Minibinder design against a RelE/ParE family toxin

A lone methionine sits on a beta strand among the many charged residues of this site on a type II toxin-antitoxin system RelE/ParE family toxin from Thermoleophilia. All structures and binding effects described here come from computation, and none has been measured in a laboratory.

Target sequence: MANDEPRAAMVAGPDGREVVLLARIRKDKIARDHPELVDRLDAVIETVAKPDHFEPDALPARTRFYRRNVGPSRWLMVVVSYEQQPTRIITALANRKDPKRWKP

Starting minibinder, 93 residues: SEEEEEKNEKLVAELVKEIKEEAKKAKEGDREAAVERIAEKIREKYVEKKIPAKALFRVREILKGEIDERLLDDALDEAKEILYKEEEEEEEQ

Structure prediction before any mutation:
């Protein structure tokens, strides 16, 4: 029985694949390490659904999804992993650094 | 707890002082190197001294207007990237 962990959210990415936010990731990663995003979970979800940019992460089977100017910083980055089922958000952070492959 | 809050206040004060020192060196040298040095100071406090993420927001607020805000924000962004890579490597163990 895979996929029995509670889910805080589900969203389809740009390619139509379902991506989940597990409740433990929301609580134990995002709220703990990135408290400025606790009240912006809709923006985290929309970054996967409608990114302004996405690119491969340095670690395999992961994609960085970016959305610009949705707060609290210039970029909101959401990392999705395809390594395990269900495909899932593993972290989110806000920063000012342009994505590595971003072409303005 | 009161003991934990006192520890965190000391760590905030220490980090504020260290960042100010690095920001002064940045005015005389390579800005990119200063960003990396400040990011490393932040990483050390977070990983080794267990400063909570909320306390890092306090560090930023204390330093607002005291040093080059772009330098500080660049360093905080770099620290976030370093921490992301370190944590993900641990989880893959």
């Amino acid at each position: 029985m895979a996929n029995d962990e509670p889910r805080a959210a589900m969203v389809a990415g740009p390619d139509g694949r379902e991506v989940v936010l597990l409740a433990r990731i929301r609580k134990d990663k995002i709220a703990r390490d990135h408290p400025e995003l606790v009240d912006r979970l809709d923006a985290v979800i929309e970054t996967v659904a409608k990114p302004d940019h996405f690119e491969p992460d340095a670690l395999p089977a992961r994609t960085r999804f970016y959305r610009r100017n949705v707060g609290p910083s210039r970029w909101l980055m959401v990392v999705v992993s395809y390594e395990q089922q269900p495909t899932r958000i593993i972290t989110a952070l806000a920063n000012r650094k342009d994505p590595k492959r971003w072409k303005p | 707890s009161e003991e934990e809050e006192e520890k965190n206040e000391k760590l905030v004060a220490e980090l504020v002082k260290e960042i100010k020192e690095e920001a002064k060196k940045a005015k005389e040298g390579d800005r990119e190197a200063a960003v990396e040095r400040i990011a490393e100071k932040i990483r050390e406090k977070y990983v080794e001294k267990k400063i909570p993420a909320k306390a890092l927001f306090r560090v930023r607020e204390i330093l607002k207007g005291e040093i080059d805000e772009r330098l500080l924000d660049d360093a905080l962004d770099e620290a976030k990237e370093i921490l992301y890579k370190e944590e993900e490597e641990e989880e893959e163990q």

Replacements are made in the binder, each time on the best design so far, called the template. The first template is the starting sequence, which cannot be placed on the toxin with confidence.

R70Q, in the binder's fourth helix, leaves predicted affinity about the same. It removes a positive charge, but neither version docks reliably, so there are no contacts to compare. Arg70 stays.

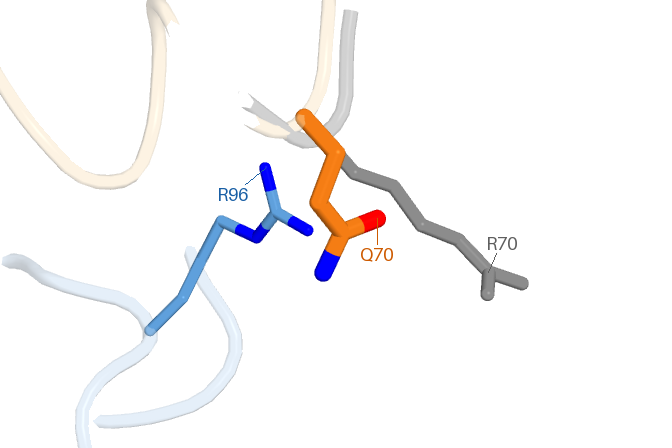
R70Q near target Arg96, with the old side chain gray, the new one orange and the target's residues blue. Only one of the repeated predictions is pictured each time, with dashes for its possible hydrogen bonds; the discussion ignores those that don't recur across predictions.

E81D, further along that helix, underperforms in silico and is dropped. Aspartate keeps the charge on a shorter side chain. The pose is still uncertain, so contacts cannot explain the decline.

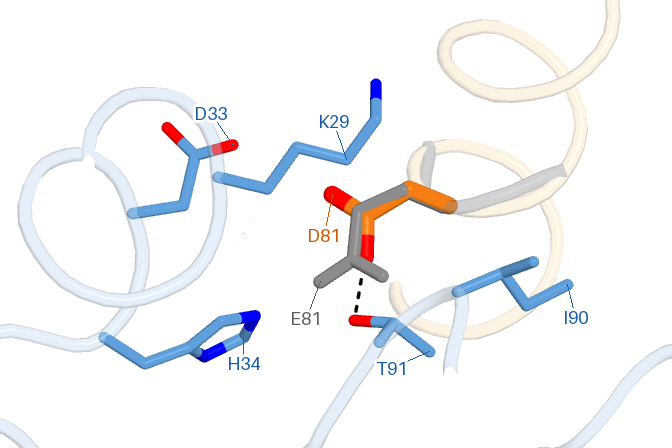
E81D by target Lys29, Asp33, His34 and Thr91, with the old binder laid onto the new pose.

With Y84F/E88Q, also in helix 4, the modelled interface improves. A confident pose appears, with binder Phe84 lying against target Met77, Val79, Thr91 and Leu93, and binder Gln88 hydrogen-bonding to target Asp57. Losing the tyrosine hydroxyl plausibly suits that largely nonpolar patch, while the neutral amide avoids setting two acids together. The credit cannot be divided, and both replacements enter the template.

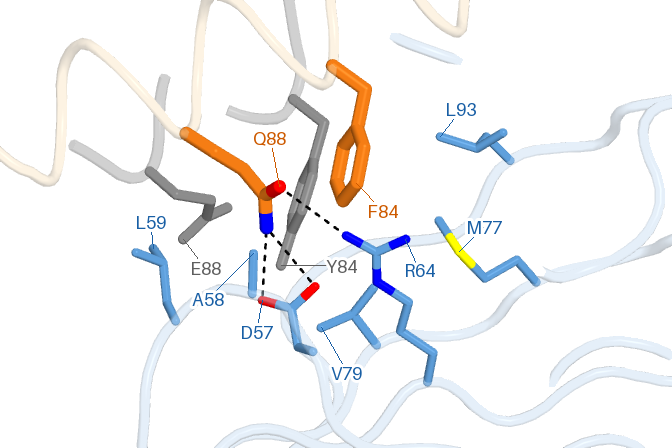
Y84F/E88Q with target Asp57, Met77, Val79 and Leu93.

D74S/D77L is predicted to diminish binding sharply and is discarded. In the template, binder Asp74 forms a salt bridge with target Arg96, while binder Asp77 rests against target Asn95 and Arg96 and makes backbone hydrogen bonds there. The variant has no dependable pose. Lost charge beside the arginine or the bulk of leucine could be responsible.

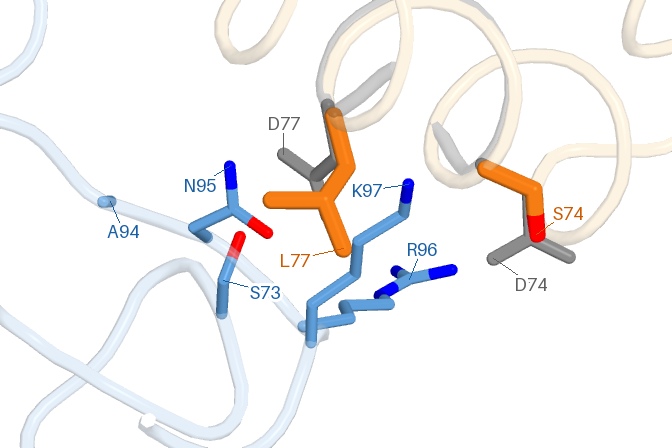
D74S/D77L laid onto the template's pose, near target Ser73, Asn95 and Arg96.

Predicted affinity is lower for E92D. Binder Glu92, near the end of helix 4, leans on target Leu59. Aspartate has one methylene less to offer the leucine, although so small a change hardly explains why the whole pose becomes uncertain. Glu92 is retained.

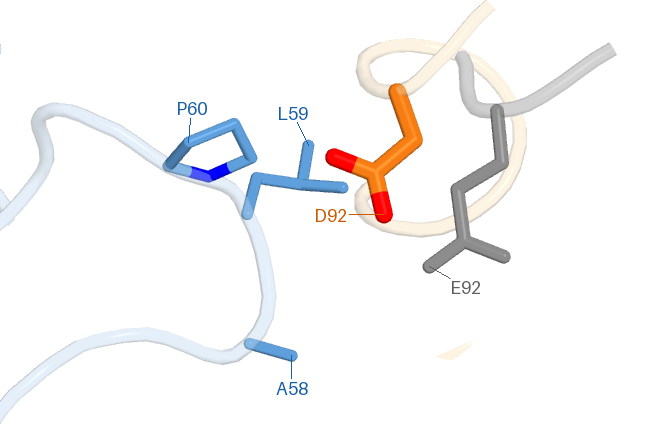
E92D laid onto the template's pose, beside target Ala58, Leu59 and Pro60.

R70K/D77S is computed to be strongly unfavorable. The template's Arg70 has a backbone hydrogen bond with target Arg96, and its Asp77 engages target Asn95 and Arg96. Once both are replaced, the binder no longer docks convincingly. Serine is a weak helix former, which may contribute, but neither change is isolated and neither is kept.

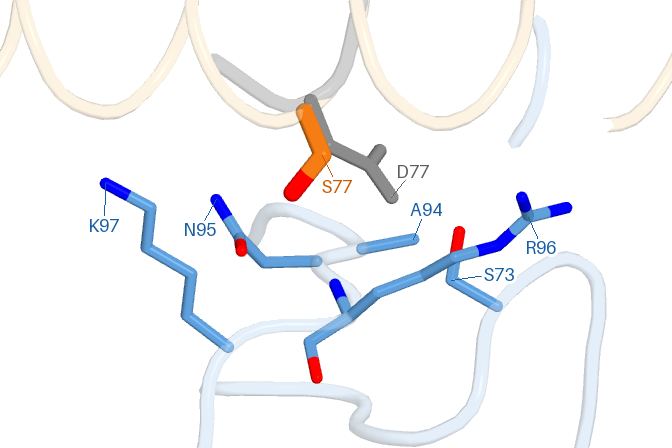
D77S laid onto the template's pose, near target Ala94, Asn95 and Arg96.

The modelled interface deteriorates badly with E81G/F84M. The pair removes binder Glu81's salt bridge to target Lys97 and puts a flexible chain in place of the ring on the Met77 patch. Glycine also tends to loosen helices. Any of these could account for the loss of a reliable pose, and the template stands.

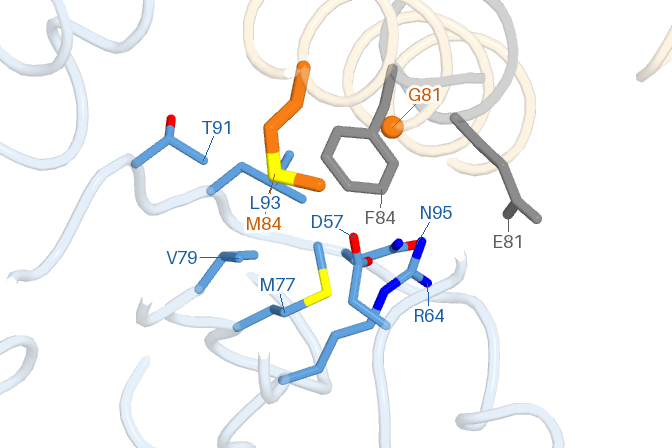
E81G/F84M with target Met77, Val79, Leu93 and Asn95.

E81Q/E87R underperforms by a wide margin in silico and is set aside. Binder Glu81 and Glu87 pair with target Lys97 and Lys29, respectively. Neutralizing one acid and reversing the other leaves the placement unresolved, probably because an arginine is poorly suited to facing a lysine and neither salt bridge can form.

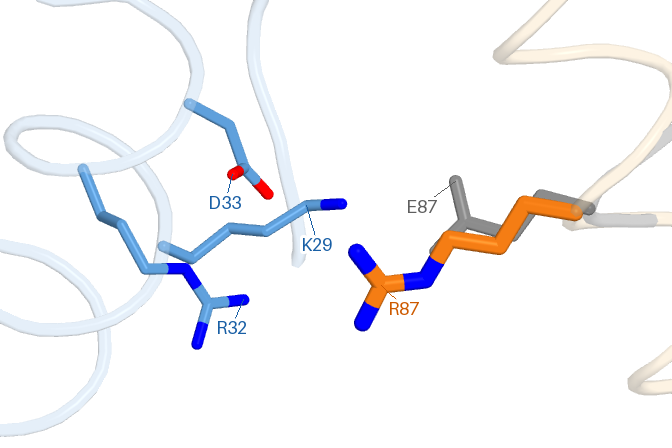
E87R by target Lys29, Arg32 and Asp33.

For E81V/F84W, predicted affinity is much lower, and no trustworthy pose remains. Valine cannot pair with target Lys97, and tryptophan may be too large for the surface that binder Phe84 covers. With both changed at once, the tryptophan cannot be judged alone. The template keeps Glu81 and Phe84.

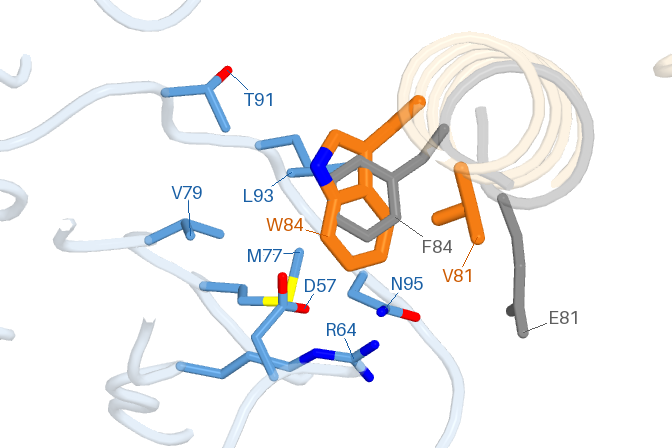
E81V/F84W with target Met77, Val79, Thr91 and Leu93.

F57L, in the binder's third helix, is predicted to boost binding greatly. The phenylalanine has no consistent contact with the toxin, whereas leucine settles against target Pro35, suggesting that the smaller aliphatic side chain fits the proline ring better.

Contacts shift elsewhere too. Binder Glu32 gains a salt bridge to target Arg96, and binder Asp74 adds packing and a backbone hydrogen bond with the same arginine. Binder Asp77 and Lys80 lose backbone hydrogen bonds with target Asn95 and Ala94, respectively. This design becomes the template.

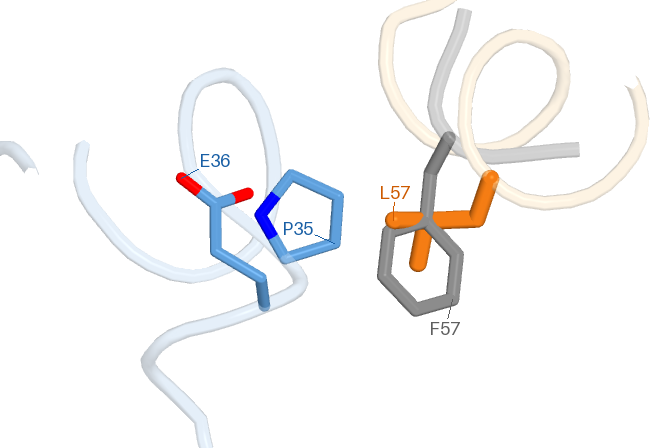
F57L beside target Pro35 and Glu36.

L76K, in helix 4, is computed to be unfavorable and is not adopted. Neither side chain holds a contact with the target, so the effect seems indirect. The newly gained contacts of binder Glu32 and Asp74 with target Arg96 disappear. Binder Asp77 now pairs with that arginine and binder Lys80 meets target Leu93 and Ala94, evidently without compensating.

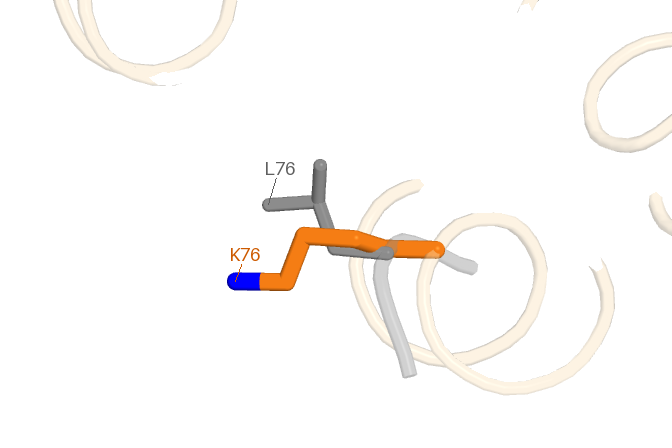
L76K, with no target residue close enough to draw.

E78K is predicted to diminish binding severely. Binder Glu78 forms salt bridges with both target Arg96 and Lys97. A lysine there would face two positive charges, and repulsion is the likely reason the model finds no firm placement. Glu78 stays.

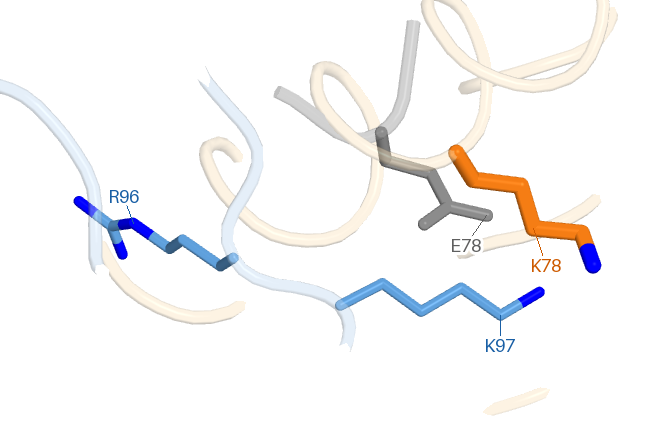
E78K with target Arg96 and Lys97.

With E78Q/K80Y, the modelled interface deteriorates markedly and the pose again becomes uncertain. Glutamine gives up the charge that pairs with target Arg96 and Lys97, while tyrosine removes binder Lys80's salt bridge to target Glu36 and adds a bulky ring. The share of each is unknown, and neither is carried forward.

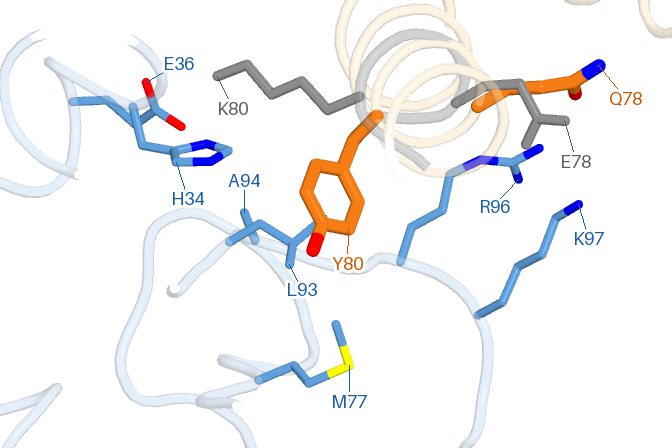
E78Q/K80Y laid onto the template's pose, with target His34, Glu36, Arg96 and Lys97.

D77A outperforms the template in silico and takes its place. Binder Asp77 hydrogen-bonds to target Ser73 and touches Arg96, whereas alanine tucks against target Ala94 and Asn95. Binder Asp74 takes over the bond to Ser73, binder Asp73 meets target Pro72, and binder Val35 reaches target Arg96. The gain comes even though binder Asp74 loses its backbone bond with Arg96 and binder Glu78 and Glu81 lose their salt bridges to target Lys97.

A small, nonpolar, helix-favoring residue probably lets the helix sit snugly here. That would fit the earlier results with bulkier leucine and polar serine, though each of those came with a second replacement on an older template.

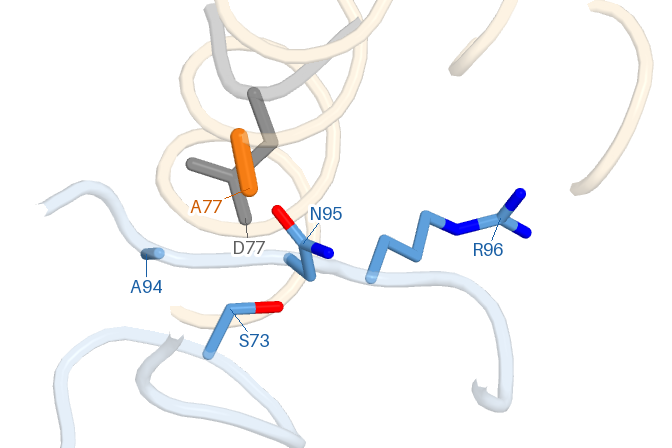
D77A with target Ser73, Ala94, Asn95 and Arg96.

On this template, L76K makes no appreciable difference to predicted affinity. The lysine only grazes target Glu36, and binder Glu81 loses a hydrogen bond to the backbone of target Lys97. The earlier penalty appears to depend on the surrounding sequence, but with no benefit either, Leu76 remains.

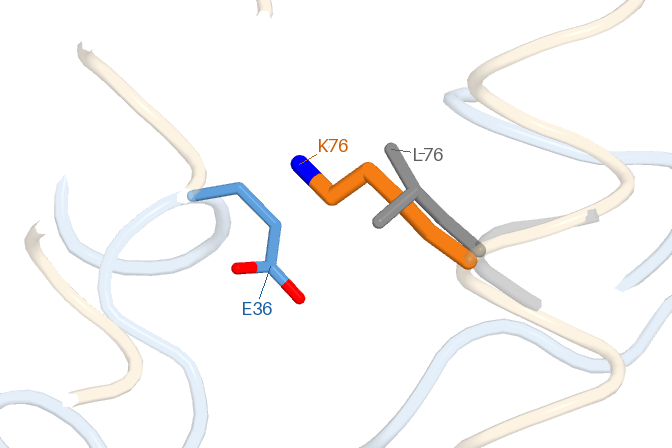
L76K near target Glu36.

K50G, in a binder loop, is computed to be neutral and is not kept. Neither residue has a lasting contact with the toxin. Binder Glu78 regains its salt bridge to target Lys97 without improving the result, which suggests that this pairing matters little on its own.

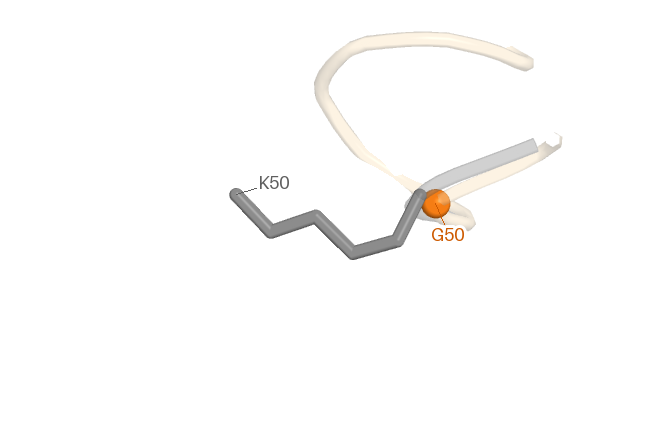
K50G, with no target residue within drawing range.

The best design overall is Y84F/E88Q/F57L/D77A, which has a confidently modelled interface and far higher predicted affinity than the start.

Final sequence: SEEEEEKNEKLVAELVKEIKEEAKKAKEGDREAAVERIAEKIREKYVEKKIPAKALLRVREILKGEIDERLLDDALAEAKEILFKEEQEEEEQ

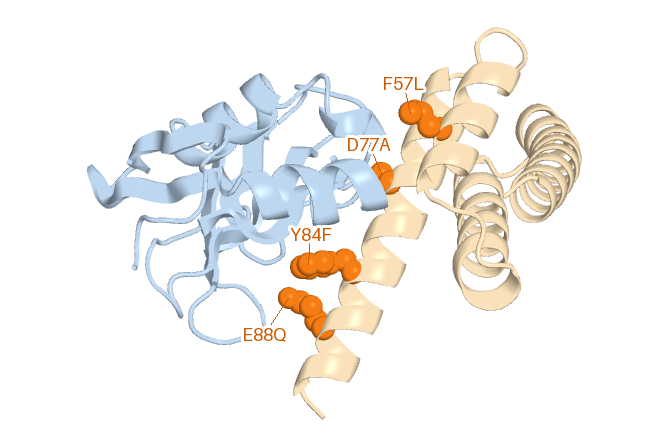
The final complex, with the target pale blue, the binder pale orange and side chains that differ from the start as orange spheres.

The predictions favor a binder that lays a long helix across the site, with well-fitted nonpolar side chains at three points. These are phenylalanine at position 84 on the target's Met77 patch, alanine at 77 against target Ala94 and Asn95, and leucine at 57, from the neighboring helix, on target Pro35. The leucine and alanine are each supported by a single replacement, while Phe84 is supported only together with the neutral Gln88, which bonds to target Asp57 and Arg64.

Around these points, the models favor complementary charges. Binder Glu32, Asp74 and Glu78 gather at target Arg96, and binder Glu81 bonds to the backbone of target Arg96 and Lys97. Binder Lys80 pairs with target Glu36, binder Glu87 with target Lys29, and binder Glu91 with target Arg62, while binder Glu92 covers target Leu59.

The clearest things to avoid, by these predictions, are a positive charge at binder position 78, phenylalanine at 57, and shortening Glu81 or Glu92 to aspartate. On the weaker evidence of paired replacements, they also disfavor arginine at 87, tyrosine at 80, methionine or tryptophan at 84, and leucine or serine at 77. The changes tried at positions 50 and 76, which make little or no contact with the target, bring no computed gain.